Interviewer: The target is a BLUF domain-containing protein from Brevundimonas sp.

Target sequence: MTDLLRTVFVCKTAAAVGATTLSVAQILGASDRNNRRDHLTSIMLFHAGQVLQAVEGQRGDLDRLLTRLREDGRIQTLKVLATTPIPHRRFAAPAALCGLSDASVARRLDGRALDDLTAAEAEDMLASCIVAPAEAA

Starting minibinder: EEEEEEDDDYMTREELLKMLRALLKVMRRLRRAKEQGKISEKEFREKMYALLGAYRILFAFLRIIEGGGEDYYEIFDDKDDFKFFEEIEEEFR

Computed backbone of the complex, before any changes:
Amino acid sequence: MTDLLRTVFVCKTAAAVGATTLSVAQILGASDRNNRRDHLTSIMLFHAGQVLQAVEGQRGDLDRLLTRLREDGRIQTLKVLATTPIPHRRFAAPAALCGLSDASVARRLDGRALDDLTAAEAEDMLASCIVAPAEAA
Amino acid sequence: EEEEEEDDDYMTREELLKMLRALLKVMRRLRRAKEQGKISEKEFREKMYALLGAYRILFAFLRIIEGGGEDYYEIFDDKDDFKFFEEIEEEFR
């Protein structure tokens, strides 16, 4: 039995949380601390007051994370798109920011919200977040 | 084949620097609030730990864009900001 899972989900936060630099920083920092403690790795994409995430770890740790988020009054909705067994982690850090610009995300969404994506579309978008170190031409 | 339109796909150095500078302003306000007694030492430490974590994440991303190797004191355009950040890091070691 594999011990590792990846859960892809979208959160919609209360008010304009996640729409400002302060809100994004607080979410990133809190996630980094909590995920490091719980042996989770993740990547996050912030767009239009929603946060699309992929989080990797053991079933128990992921279940506890989701329970905490569902009980958090600052989170209006939480929609799990997929939970998939994985042979190894794809993301290296407890928390990371998606490198795609807001304009690029908007173009890829083509008028949809993050929580309108299928699991496959969400995973494809998160895979595009991963930026290799740049080489000078 | 090189199109300038591709520049829109990823966050720029300028955008990341703006976020880092905004984060520093928040850190300064938080310390002032603690010094004024408006928040407890516990609340100050909890929030500052989160802000420092966010700073590390954003700085790591900036280093990826720059091709690695840049010292973070070169990111600051103001020596007072760099010194403030050093004081906070020292306090929270």

Designer: Every structure and effect on binding here comes from computation, not experiment.

Interviewer: The first mutant combines Y10->I, A54->G and F61->Y. What do those binder residues touch?

Designer: Y10, in a loop, lies against target G99, L100 and V131 and hydrogen-bonds to the S128 backbone. On helix 3, A54 meets target A25 and F61 meets G99. Predicted affinity falls, with no reliable pose. Losing the Y10 hydroxyl may matter, but the mutations aren't separated.

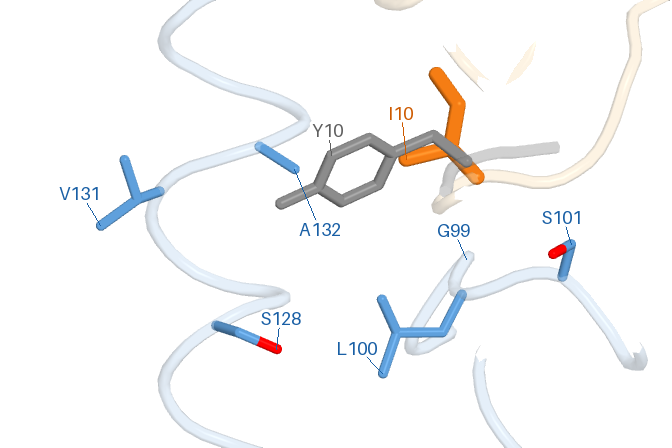
Y10->I near target G99, L100 and S128, with the old side chain gray, the new one orange and target residues blue. These views use one predicted model apiece and draw its polar contacts as dashes; some don't hold up in repeat predictions, and the text doesn't count them.

Interviewer: What about D9->T with I64->V?

Designer: Loop residue D9 pairs its backbone with target S101 and forms a salt bridge with R107, while I64 grazes target A132 to A134. Predicted binding is essentially unchanged, so the starting design stays. T9 loses the salt bridge but keeps the backbone pairing, suggesting the charge is dispensable here.

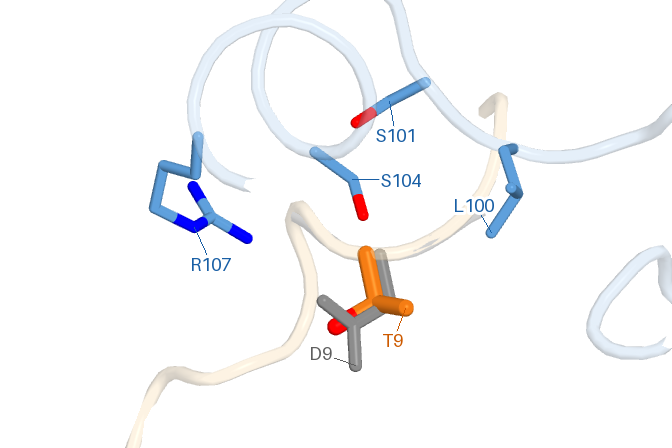
D9->T beside target S101, S104 and R107.

Interviewer: And A50->T with L58->F, both on helix 3?

Designer: A50 rests on target G29, and L58 only brushes L97. This mutant scores above the start and becomes the current lead. T50 adds target Q26, and F58 reaches V24, A25, L28 and L97. The ring plausibly fills a hydrophobic gap, though either mutation could contribute.

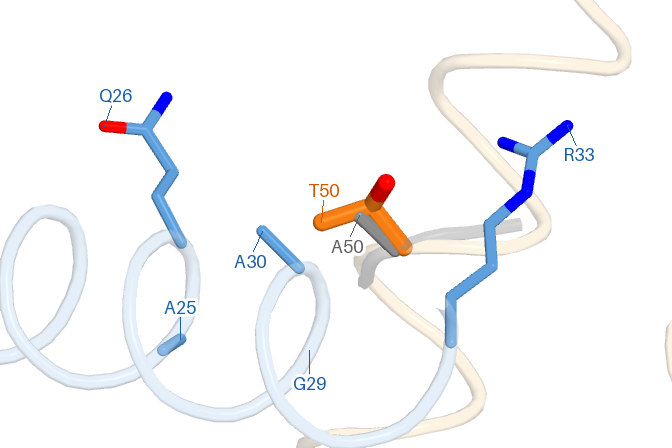
A50->T near target Q26 and G29.

Interviewer: How does V26->L with A60->I fare?

Designer: V26, on helix 2, touches target L22; A60 has no lasting partner. The pair is predicted to diminish binding and is dropped. L26 adds target T21, but binder F58 loses A25, so the extra bulk may shift the helices.

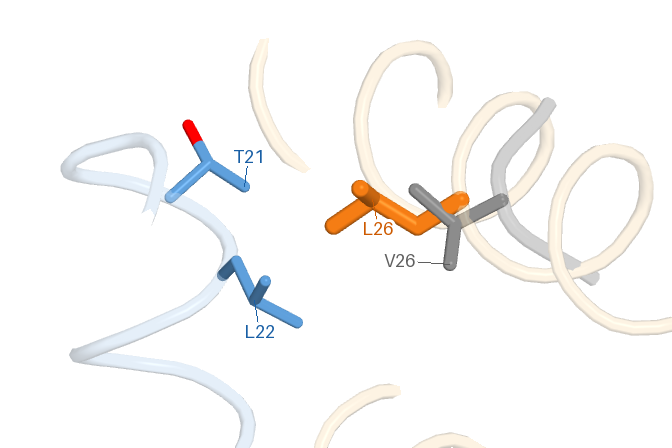
V26->L beside target T21 and L22.

Interviewer: Suppose we take D8->T and A54->V.

Designer: In the current lead, D8, on helix 1, touches target L100 and forms a salt bridge with R108. A54 faces target A25. Predicted affinity falls sharply, and no dependable pose emerges. Valine may crowd the helix contact, or the lost charge may matter.

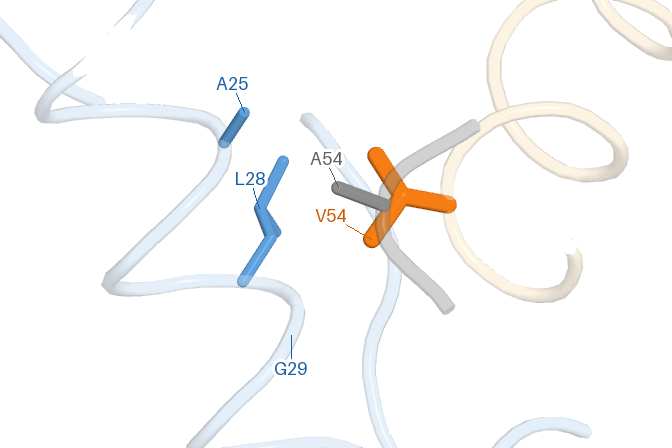
A54->V near target A25, L28 and G29.

Interviewer: What happens with E6->Y, D9->Q and V26->M?

Designer: E6 has a salt bridge with target R107, D9 hydrogen-bonds to S101 and S104, and V26 meets L22. This is expected to be a much weaker binder, and its placement is uncertain. Removing acids near the target's arginines could hurt, as could the longer methionine.

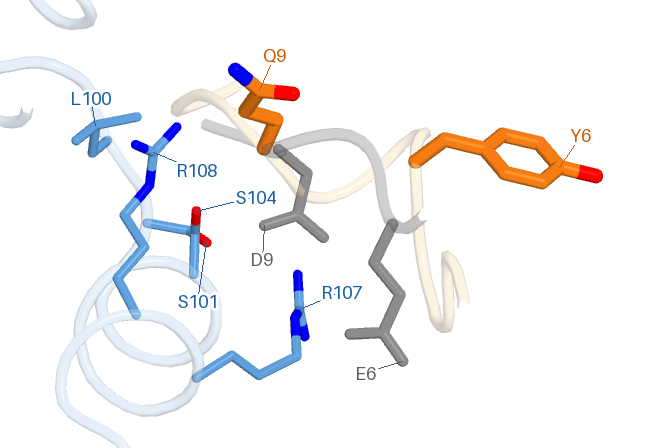
D9->Q and E6->Y near target S101, S104 and R107.

Interviewer: Where do I57->V and F61->Y lead?

Designer: I57, on helix 3, sits against target L28, A95, A96 and L97, and F61 covers G99. The pair is predicted to boost binding, giving a new current lead. Both positions keep their partners. Binder R56 regains a salt bridge with target D32, though near the like-charged R36, and I64 reaches V131, while E6 loses its R107 bridge. Perhaps helix 3 settles more comfortably.

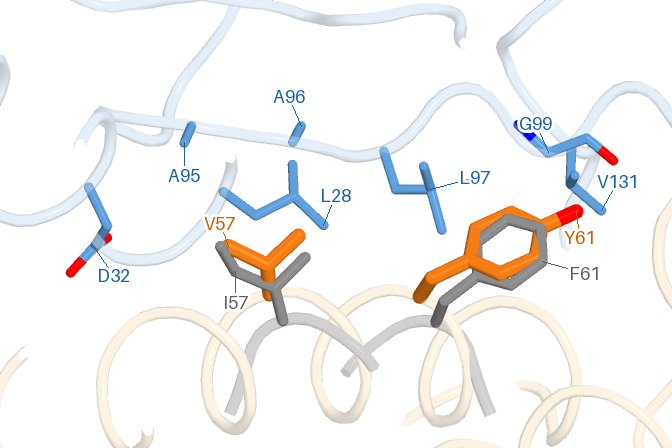
I57->V and F61->Y near target L28, A95, L97 and G99.

Interviewer: What of Y10->I with R31->Y?

Designer: Y10 contacts target G99, L100 and the S128 backbone, while R31, on helix 2, has no consistent contact. The mutant scores far below the current lead and lacks a trustworthy pose. Isoleucine offers neither ring nor hydroxyl, making position 10 the likelier cause.

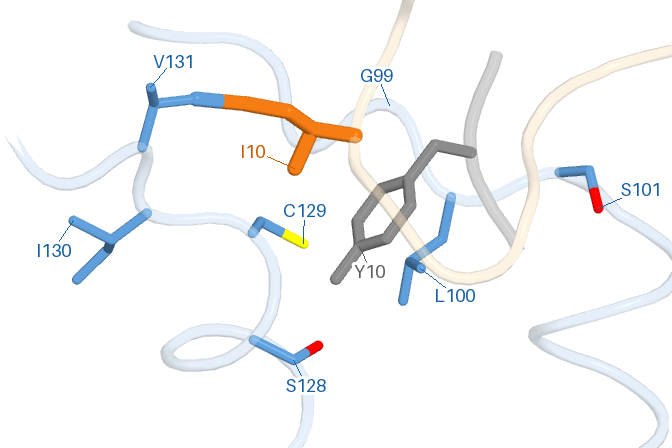
Y10->I beside target G99, L100 and S128.

Interviewer: And Y10->D with V26->I?

Designer: These replace the tyrosine reaching target S128 and the valine on L22. They are expected to reduce affinity greatly, and the binder cannot be placed reliably. Aspartate is short and charged, probably a poor partner for target L100.

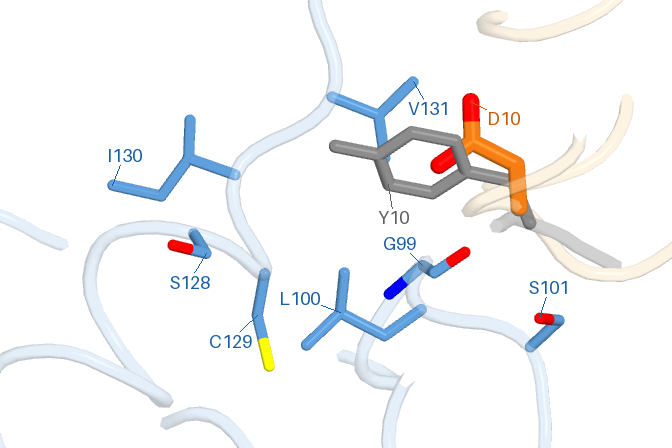
Y10->D near target G99, L100 and S128.

Interviewer: Consider D9->Y, Y10->R and Y61->D.

Designer: D9 engages target S101, S104 and R107, and both tyrosines lie on G99. Predicted affinity falls steeply, with no convincing pose. Glycine leaves the target's backbone exposed to flat rings, and charged replacements may cover it poorly.

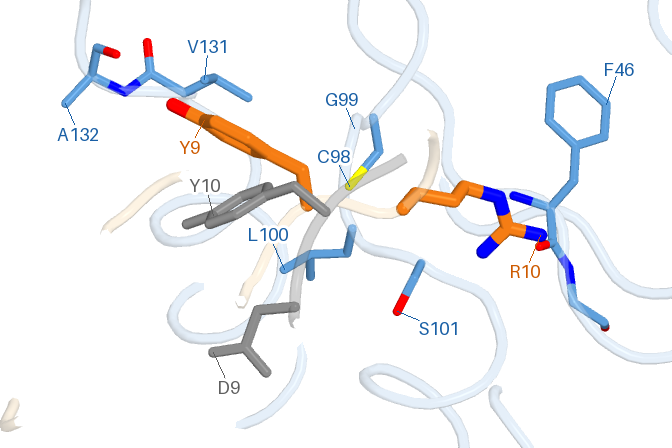
Y10->R and D9->Y, laid onto the earlier design's pose, near target G99, L100 and S101.

Interviewer: How about M11->W, A54->M and Y61->K?

Designer: Loop residue M11 touches target L97 and G99, pairing backbones with the latter. A54 meets target A25, and Y61 meets G99. This scores far below the current lead, without a credible pose. Crowding at 11 or 54, or losing the ring at 61, could each explain it.

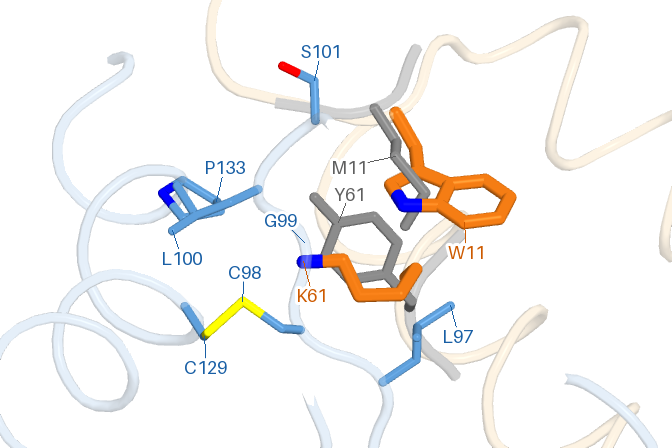
M11->W and Y61->K near target L97, G99 and P133.

Interviewer: What follows from M11->V, T50->A and I64->F?

Designer: M11 lies on target L97 and G99, T50 on Q26 and G29, and I64 on V131. The combination is predicted to diminish binding severely. V11 keeps G99 but loses L97, A50 keeps its partners, and F64 moves to A132 and P133. Binder M19 and F58 lose target T21 and A25, hinting at a wider shift.

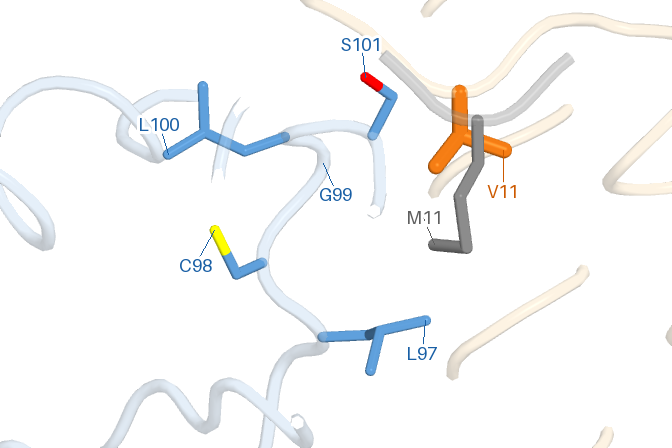
M11->V beside target L97 and G99.

Interviewer: Take Y10->L, L51->F and V57->P.

Designer: Y10 holds target G99, L100 and S128, L51 skims L22, and V57 nestles against L28 and A95 to L97. A far weaker binder is expected, with no reliable pose. Besides the missing tyrosine, proline probably disrupts helix 3.

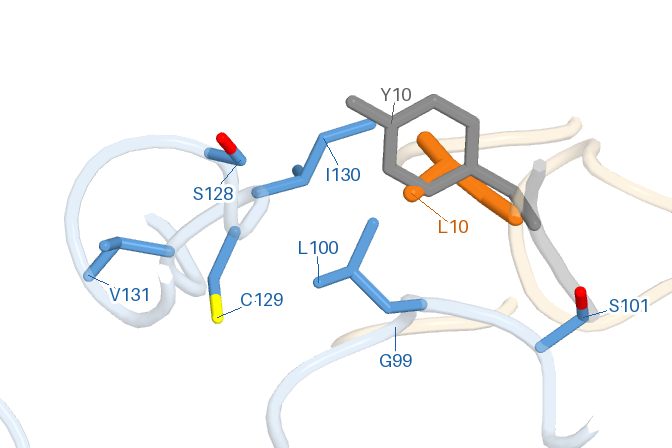
Y10->L near target G99, L100 and S128.

Interviewer: And Y10->I, R31->F and I64->A?

Designer: Y10 has those same partners, R31 has no steady one, and I64 touches target V131. Predicted affinity falls heavily, and the pose is unresolved, so the current lead stands. Every mutant lacking Y10 has scored lower, which implicates it, although it never changes alone.

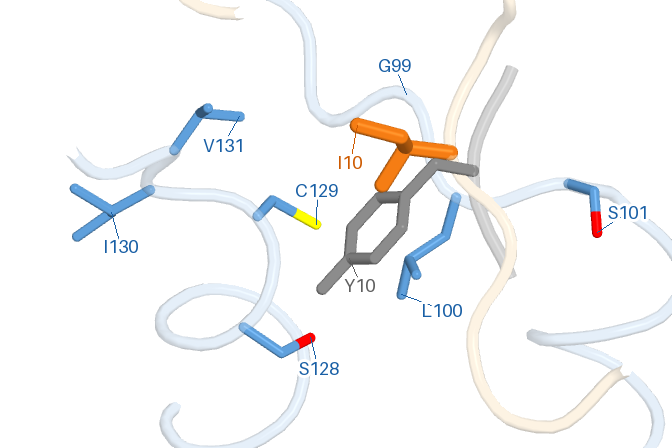
Y10->I beside target L100, S128 and V131.

Interviewer: What does G53->A do by itself?

Designer: G53, on helix 3, scarcely reaches target G29 and D32. Predicted affinity rises, and this becomes the current lead. A53 packs against G29, D32 and R33, and binder E46 and T50 gain hydrogen bonds to R33, although T50 loses Q26 and V57 loses L97. The credit belongs to this mutation: its methyl likely fills a small gap, and alanine also favors helices.

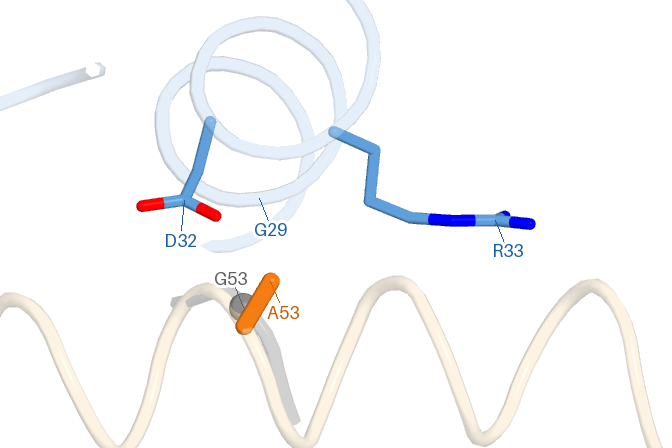
G53->A facing target G29, D32 and R33.

Interviewer: What about E4->Y, M11->I and Y49->L?

Designer: E4, on helix 1, has no stable partner, M11 meets target L97 and G99, and Y49, on helix 3, touches R33. The mutant is expected to enhance affinity and is kept. Y4 stays uninvolved, I11 retains G99 but loses L97, and L49 still meets R33. Binder T50 regains target Q26, but the contacts don't clearly explain the gain.

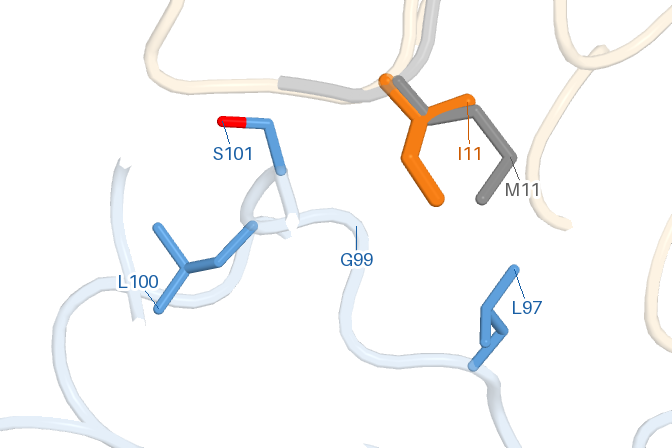
M11->I near target L97 and G99.

Interviewer: Which design comes out best overall?

Designer: That one, carrying E4->Y, M11->I, Y49->L, A50->T, G53->A, I57->V, L58->F and F61->Y. It scores far above the start, with a confidently predicted interface.

Final sequence: EEEYEEDDDYITREELLKMLRALLKVMRRLRRAKEQGKISEKEFREKMLTLLAAYRVFFAYLRIIEGGGEDYYEIFDDKDDFKFFEEIEEEFR

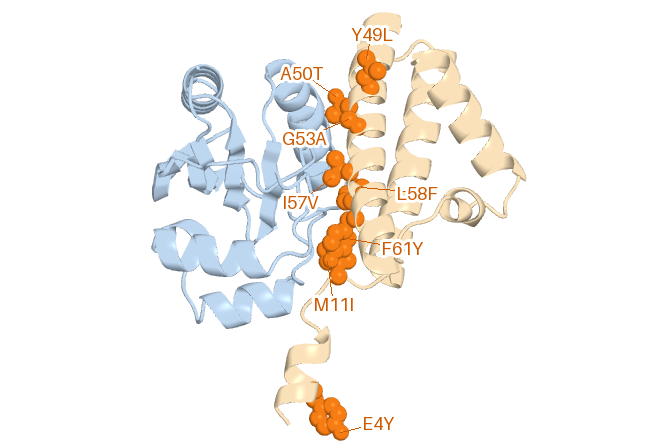
The final complex, target pale blue and binder pale orange, with side chains that differ from the start as orange spheres.

Interviewer: So what does this target want from a binder?

Designer: The predictions favor a loop whose backbone, at binder positions 9 and 11, pairs with target S101 and G99. Between them, keep Y10, with its ring on G99 and L100 and its hydrogen bond to S128.

Along the target helix from A25 to R33, they favor small side chains: T50, A53 and A54. Hydrophobic V57 and F58 cover target L28 and the A95 to L97 stretch, an aromatic at 61 lies over G99, and I64 meets I130 to A132. Binder M19 and V26 cover target T21 and L22. Around the edge, binder D9, E46 and R56 pair with target R107, R33 and D32.

The predictions argue against replacing Y10, enlarging V26, moving away from alanine at 54, putting proline at 57 or placing a charge at 61. All those warnings come from combined mutations, so each is an inference; only G53->A shows its predicted benefit alone.